Engineer: The target is a HEAT repeat domain-containing protein from Chloroflexota: MPEFNEEANKYDELKKMANIATDLQLSGKIRVQAINLLGDMATHESLLVLLNLAANDKLPIEERDLALKRAREIIKKGR

The starting binder is a nanobody, numbered sequentially along its chain: QVQLVETGGGLVQPGGSLRLSCTASGFTFSDSPMHWVRQAPGKGLEWLSSINSKGSTKSYADSVKGRFTISRDNAKNTLYLQMNSLQPDDTAVYFCARFTFDDSNNLREYWGQGTQVTVSS

Co-folded model of the target and the binder:
């Protein structure tokens, strides 16, 4: 990736995954995939997005629980 | 303009309790999840707790589960953290926080100035 575009590309990917994870018109399988990709990013920003998703009452509880699990994994690794 | 103002910190003995408040303005508080984060001296930020916009879903870091309780009063635009059984390791600056995407798809982090909690015998 071009070095000077990395920050803009990071935020575009982050926002794309967050939008997919909250889009109730998509299947739950696709939302779960987005949540797992956020967890795999394992950055400060993806952690904050996951914490917001864990608190999003519009999502099924299983998806909120997954978001929290992935957030906690990022926190434990950053220790 | 978004403002978050924490109050309620202070000096407390081990085993004591404190209740922190965070007064919010400049956004629709009742539509936003909110978070508590702390920073101990010389250390990084540590997430403590999150709450959804309605106050019906709450989550906690393992280090504070069972001792700390997050809550909110949307009529007063205020977020709370009830802290019980405080220990010296809880000494930190405590921040309330809001995370949202701006029009340029950047994740914006809004933090208060923090309130100092000191647990010392």
């Amino acid at each position: 990736m071009p070095e000077f575009n990395e920050e803009a590309n990071k935020y575009d990917e982050l926002k794309k995954m967050a939008n997919i994870a909250t889009d109730l018109q998509l299947s739950g399988k696709i939302r779960v995939q987005a949540i797992n990709l956020l967890g795999d990013m394992a950055t400060h920003e993806s952690l904050l997005v996951l914490l917001n998703l864990a608190a999003n009452d519009k999502l099924p509880i299983e998806e909120r629980d997954l978001a929290l699990k992935r957030a906690r994994e990022i926190i434990k690794k950053g220790r | 303009q978004v403002q978050l103002v924490e109050t309620g910190g202070g000096l407390v003995q081990p085993g004591g309790s404190l209740r922190l408040s965070c007064t919010a303005s400049g956004f629709t508080f009742s539509d936003s999840p909110m978070h508590w984060v702390r920073q101990a001296p010389g250390k990084g930020l540590e997430w403590l707790s999150s709450i959804n916009s309605k106050g019906s879903t709450k989550s906690y870091a393992d280090s504070v589960k069972g001792r700390f309780t997050i809550s909110r009063d949307n009529a007063k635009n205020t977020l709370y953290l009830q802290m019980n059984s405080l220990q010296p390791d809880d000494t930190a600056v405590y921040f309330c926080a809001r995370f949202t995407f701006d029009d340029s798809n950047n994740l914006r982090e809004y933090w208060g100035q923090g309130t100092q909690v000191t647990v010392s015998s």

Analyst: All structures and binding effects here are computational predictions, not experimental measurements.

Engineer: The binder's Glu109, in CDR3, hydrogen-bonds to target His44 and rests against it and Leu48. Does E109D improve complementarity at the interface?

Analyst: No, predicted binding worsens greatly, so the starting design remains our reference. Aspartate still meets target Leu48 but loses His44, probably because it is one carbon too short to make the hydrogen bond.

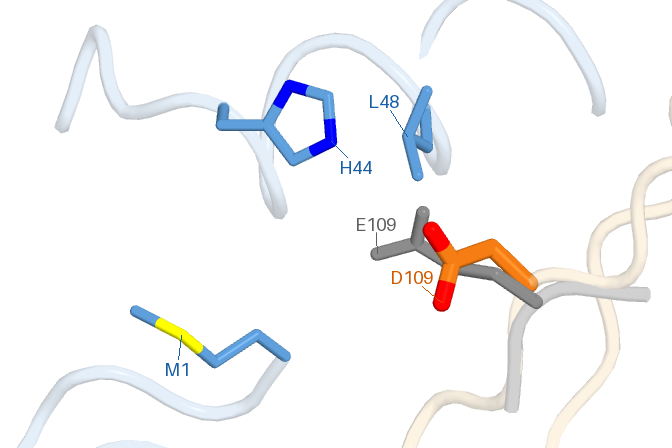
E109D near target His44 and Leu48, with the old side chain gray, the new one orange and target residues blue. Only one of the repeated predictions is pictured each time, with dashes for its possible hydrogen bonds; some don't hold up in repeat predictions, and the text doesn't count them.

Engineer: In CDR3, Phe99 touches target Leu48 and makes a backbone hydrogen bond to target Asn52, while Asn106 touches target Tyr11. Do F99H and N106V together make the binder stickier?

Analyst: No, less sticky in the prediction. Those contacts survive, and His99 adds hydrogen bonds to target Asn52 and the Leu48 backbone. These may not repay the cost of burying a polar ring, but either substitution could be responsible.

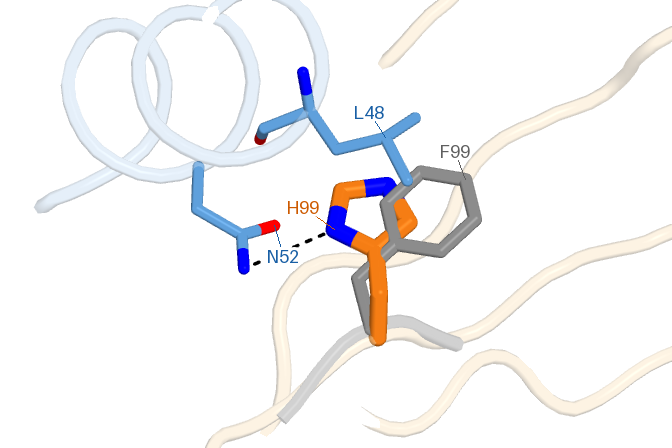
F99H beside target Leu48 and Asn52.

Engineer: Pro33 in CDR1 only grazes target Asn52 and Ala55. Tighter or looser binding after P33G?

Analyst: Looser, as computed. Glycine makes no lasting contact, and binder Leu107 loses target Val49. Proline's rigidity may help hold the loop in shape.

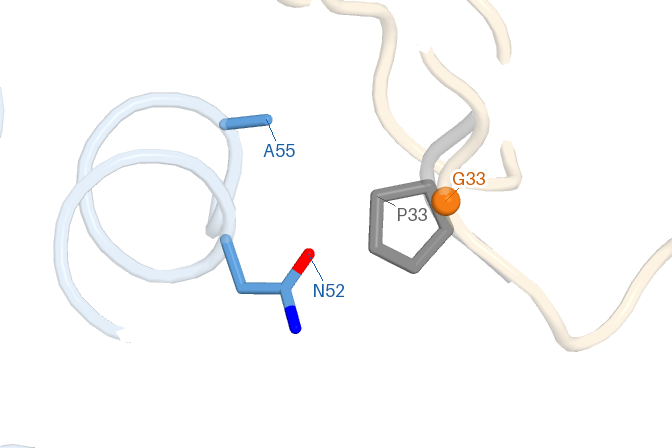
P33G with target Asn52 and Ala55.

Engineer: Ser50 in CDR2 brushes target Leu51. Does the S50I mutant represent an improvement in binding?

Analyst: No, predicted binding is neither better nor worse, so serine stays. Isoleucine reaches target Asn52 and Ala55, but packing elsewhere against target Asn52, Asp57 and Val49 is lost, which may cancel the gain.

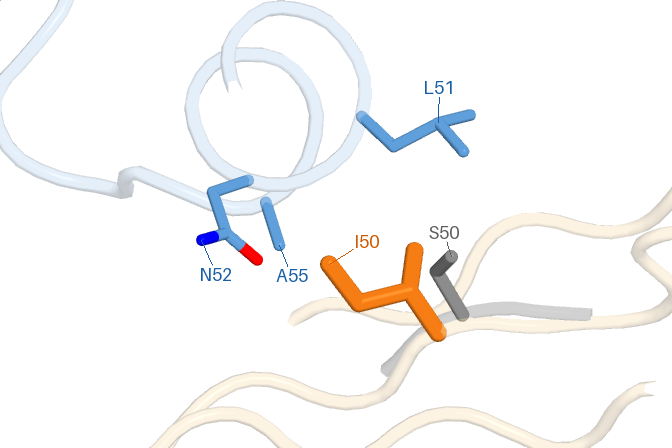
S50I near target Leu51, Asn52 and Ala55.

Engineer: Phe101 in CDR3 nestles among target Leu14, Lys15, Ala18 and Val49. Does F101Y improve complementarity?

Analyst: No, modelled binding worsens. Tyrosine keeps only target Lys15, and binder Asn52 and Leu107 lose packing against target Asp57 and Val49, respectively. This largely nonpolar patch seems closely matched to phenylalanine, with little room for a hydroxyl.

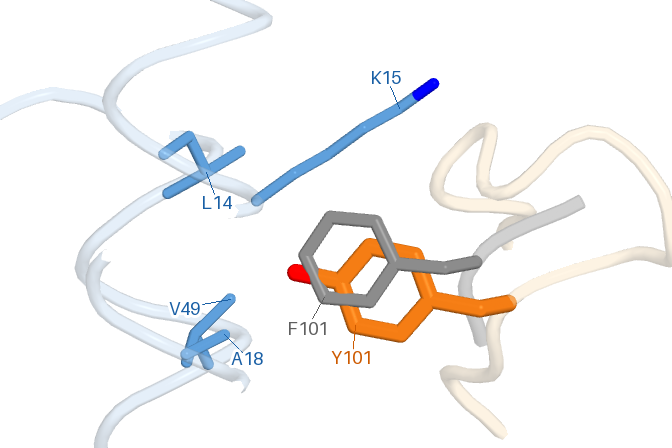
F101Y among target Leu14, Lys15, Ala18 and Val49.

Engineer: Ser59 in CDR2 lies against target Leu68. Does S59V make the binder stickier?

Analyst: Yes, it is predicted to be stickier, and this mutant becomes the reference. Valine touches the same leucine, and its nonpolar surface probably suits that partner better than serine's hydroxyl does.

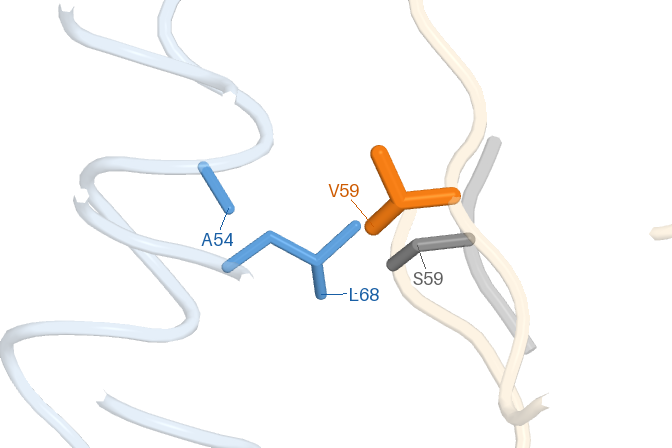
S59V beside target Ala54 and Leu68.

Engineer: The binder's new Val59 rests on target Leu68. Tighter or looser after V59L?

Analyst: Neither, really, by prediction, so valine stays. Leucine keeps target Leu68 and adds Ala54 and Ala55. Being nonpolar appears to matter more here than extra reach.

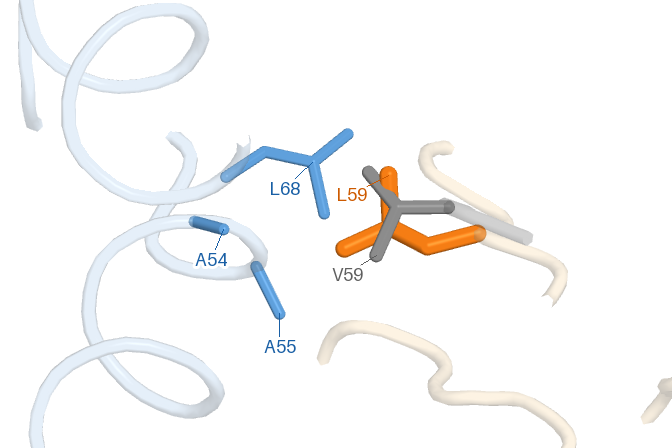
V59L with target Ala54, Ala55 and Leu68.

Engineer: Leu107 in CDR3 contacts target Leu14, Glu45, Leu48 and Val49. Is the L107Y mutant an improvement?

Analyst: No, a predicted regression. Tyrosine retains those partners and adds target Tyr11, so the contacts don't explain the drop. One possibility is that its hydroxyl is costly to bury among mostly nonpolar side chains.

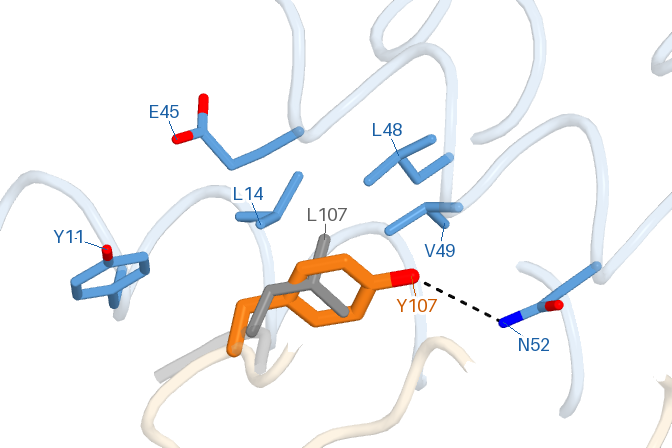
L107Y among target Tyr11, Leu14, Glu45, Leu48 and Val49.

Engineer: Ser56 in CDR2 hydrogen-bonds to target Asp57. Does S56R improve complementarity?

Analyst: No, computed binding is essentially unchanged, and the reference stands. A salt bridge replaces the hydrogen bond, but the cost of stripping water from the charges and restraining arginine may offset it.

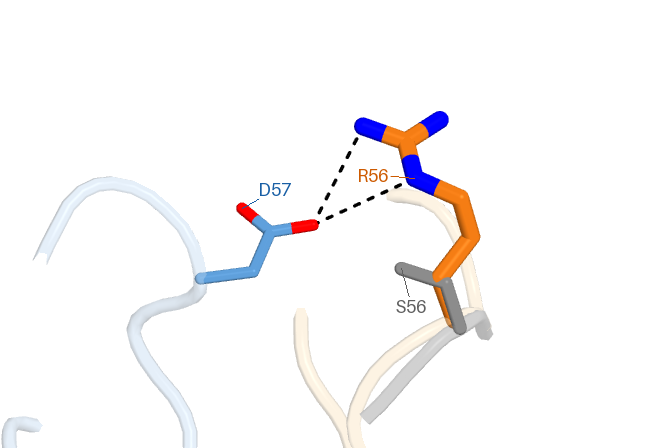
S56R beside target Asp57.

Engineer: In CDR3, Asn106 now just skims target Tyr11, while Leu107 meets target Leu14, Glu45, Leu48 and Val49. Do N106Y and L107F together make the binder stickier?

Analyst: Yes, stickier as modelled, and both enter the reference. Tyr106 lies along target Glu7, Ala8 and Tyr11, while Phe107 keeps leucine's partners and also reaches that tyrosine. The rings plausibly cover more surface without burying a hydroxyl at binder position 107, though neither can be credited alone.

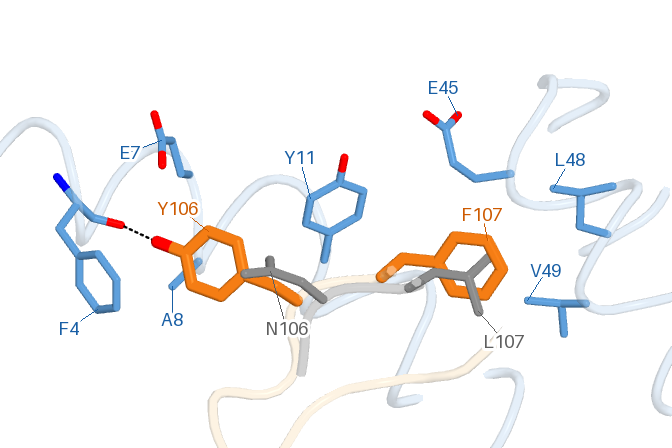
N106Y and L107F near target Glu7, Ala8, Tyr11, Glu45, Leu48 and Val49.

Engineer: Asp103 in CDR3 has no stable contact with the target. Tighter or looser after D103P?

Analyst: Neither, according to the prediction, so aspartate remains. Proline also stays clear of the target, which probably explains the tolerance. Binder Tyr106 loses target Glu7 at no apparent cost.

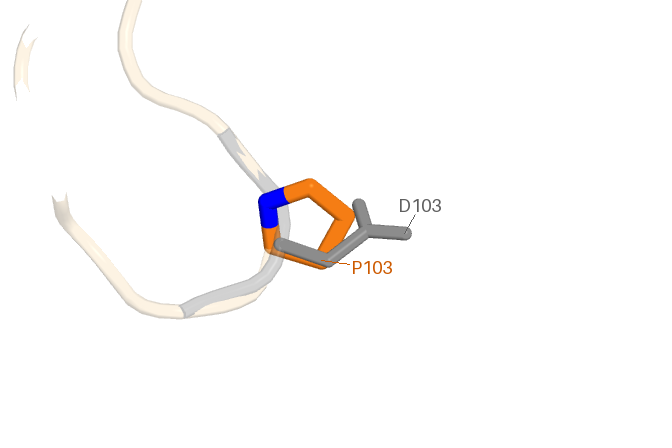
D103P, with no target residue close enough to show.

Engineer: Back to binder Phe101, seated against target Leu14, Lys15, Ala18 and Val49. Does F101I represent an improvement?

Analyst: No, a large regression is predicted. Isoleucine holds only target Lys15, and binder Val59 loses a contact it has with target Ala54 in the reference. A nonpolar side chain seems insufficient without the ring's length and flat shape.

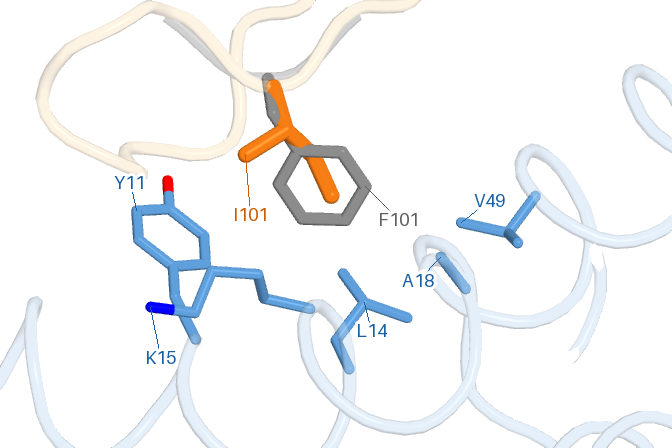
F101I among target Tyr11, Leu14, Lys15, Ala18 and Val49.

Engineer: Ile51 in CDR2 makes glancing contact with target Ala55. Does I51V improve complementarity?

Analyst: No, expected binding is about the same, and isoleucine stays. Valine's contact is equally marginal. Binder Lys54 gains a salt bridge to target Asp57, perhaps balancing lost contacts with target Ala54 and Glu7.

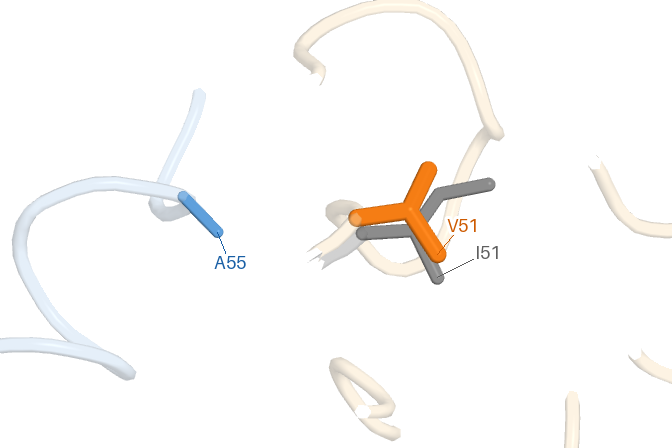
I51V beside target Ala55.

Engineer: Binder Ser56 hydrogen-bonds to target Asp57, and binder Phe101 covers target Leu14, Lys15, Ala18 and Val49. Do S56I and F101M make the binder stickier?

Analyst: No, far less sticky in the prediction. Ile56 loses the hydrogen bond and hardly reaches the aspartate, while Met101 retains only target Lys15. Other contacts with target Asn52, Ala54 and Glu7 also go. The earlier Phe101 mutants make the missing ring the likelier cause, but this pair doesn't separate the effects.

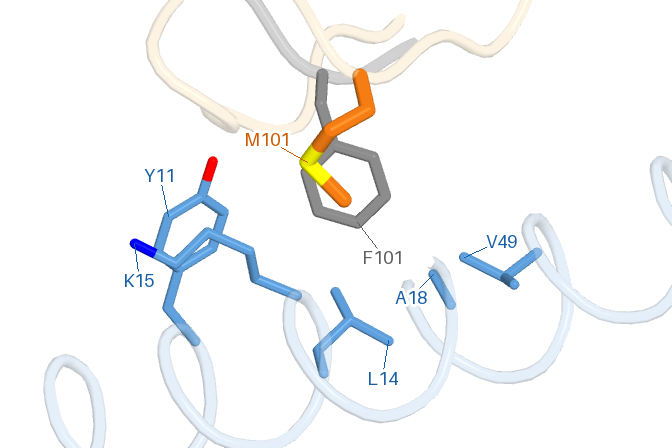
F101M with target Tyr11, Leu14, Lys15, Ala18 and Val49.

Engineer: Asn105 in CDR3 leans on target Lys15. Tighter or looser after N105E?

Analyst: Neither, really, as computed, so the reference is unchanged. Glutamate touches the lysine without forming a salt bridge, which may be why the opposite charge adds nothing.

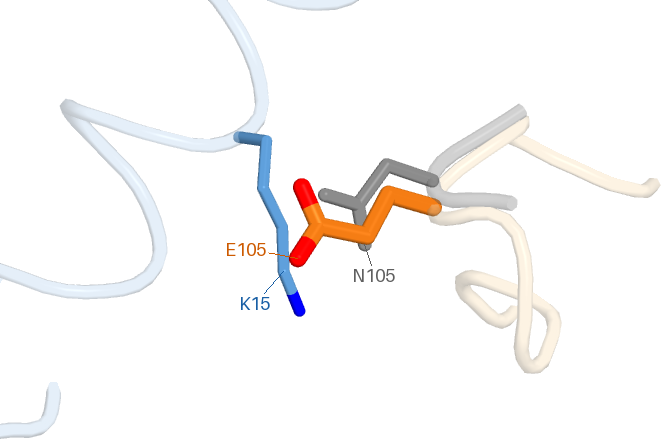
N105E beside target Lys15.

Engineer: Thr57 in CDR2 sits against target Ala55. Does the T57I mutant represent an improvement?

Analyst: Yes, a predicted improvement, and it becomes the reference. Isoleucine lies against target Asp57 and Arg64 instead. Binder Asn52 and Ser56 lose their hydrogen bonds to that aspartate, and binder Val59 loses target Ala54. The new packing, possibly along the carbon portions of the charged side chains, seems to outweigh those losses.

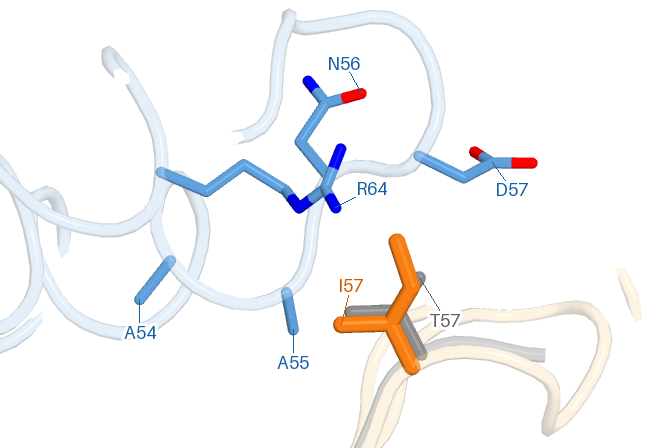
T57I near target Ala54, Ala55, Asn56, Asp57 and Arg64.

Engineer: Binder Glu109 hydrogen-bonds to target His44 and touches Leu48, but also sits near the target's like-charged Glu45. Does E109L improve complementarity?

Analyst: No, modelled binding worsens sharply. Leucine has no lasting hold on the target, and binder Trp47 loses target Leu68. As with aspartate, the His44 hydrogen bond disappears, suggesting it is worth more than any relief from repulsion.

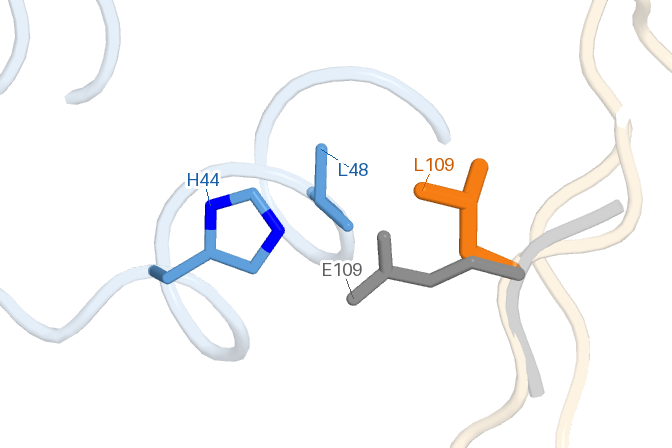
E109L with target His44 and Leu48.

Engineer: Tyr106 in CDR3 rests on target Tyr11. Does Y106F make the binder stickier?

Analyst: No, about equally sticky by prediction, so tyrosine stays. Phenylalanine preserves the contact, suggesting the hydroxyl contributes little here.

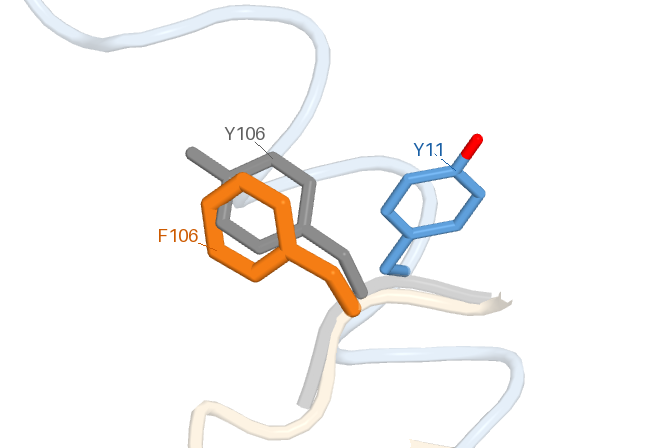
Y106F beside target Tyr11.

Engineer: In CDR2, the binder's Asn52 touches target Ala55, and its Val59 touches target Leu68. Tighter or looser after N52L with V59L?

Analyst: Much looser, as predicted. Leu52 adds target Asn56 and Asp57, and Leu59 adds target Ala54. However, binder His35, Trp47 and Ile57 lose packing against target Asn52, Leu68 and Asp57, respectively. V59L alone is neutral in an earlier reference, so the likely trouble is N52L or the combination, perhaps through crowding.

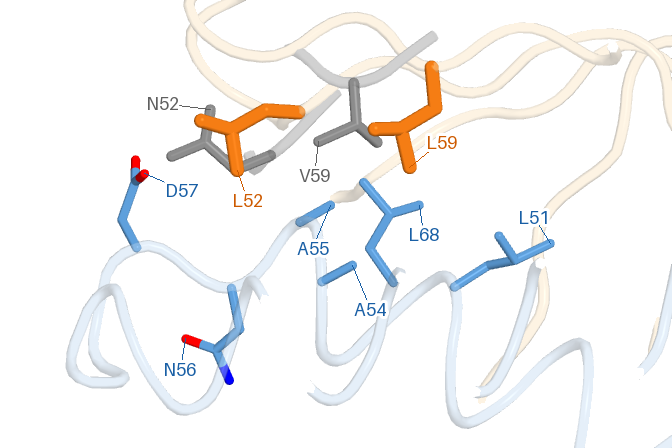
N52L and V59L near target Ala54, Ala55, Asn56, Asp57 and Leu68.

Engineer: Which design comes out best overall?

Analyst: The reference carrying T57I, S59V, N106Y and L107F. It is predicted to bind far better than the start, and its interface is modelled with confidence. Its sequence is: QVQLVETGGGLVQPGGSLRLSCTASGFTFSDSPMHWVRQAPGKGLEWLSSINSKGSIKVYADSVKGRFTISRDNAKNTLYLQMNSLQPDDTAVYFCARFTFDDSNYFREYWGQGTQVTVSS

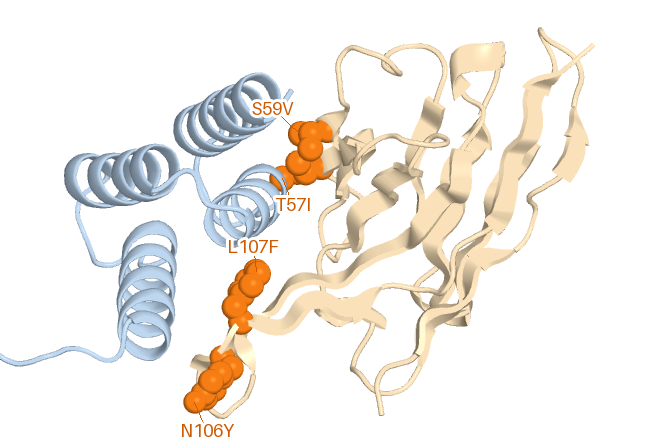
The final complex, with the target pale blue, the binder pale orange and side chains that differ from the start as orange spheres.

Engineer: What does this target want from a binder?

Analyst: The predictions favor aromatic CDR3 side chains against its helices. Binder position 101 wants phenylalanine for target Leu14, Lys15, Ala18 and Val49. Phenylalanine at 107 is favored alongside tyrosine or phenylalanine at 106, both meeting target Tyr11. Position 109 wants glutamate, apparently for its reach to target His44.

In CDR2, they favor isoleucine at 57 against target Asp57 and Arg64, and valine or leucine at 59 against target Leu68. Binder His35 and the Phe99 backbone hydrogen-bond to target Asn52. From the framework, Trp47 covers target Leu51, Leu68 and Ile75, while Asp62 and the Tyr60 backbone engage target Arg72, though none of these is tested alone.

The predictions argue against tyrosine at binder positions 101 or 107, losing the ring at 101, a shorter or nonpolar residue at 109, glycine in place of Pro33, and leucines at both 52 and 59. New charges at 56 or 105 bring no expected gain, and added contacts are no guarantee of one, particularly when existing packing is lost.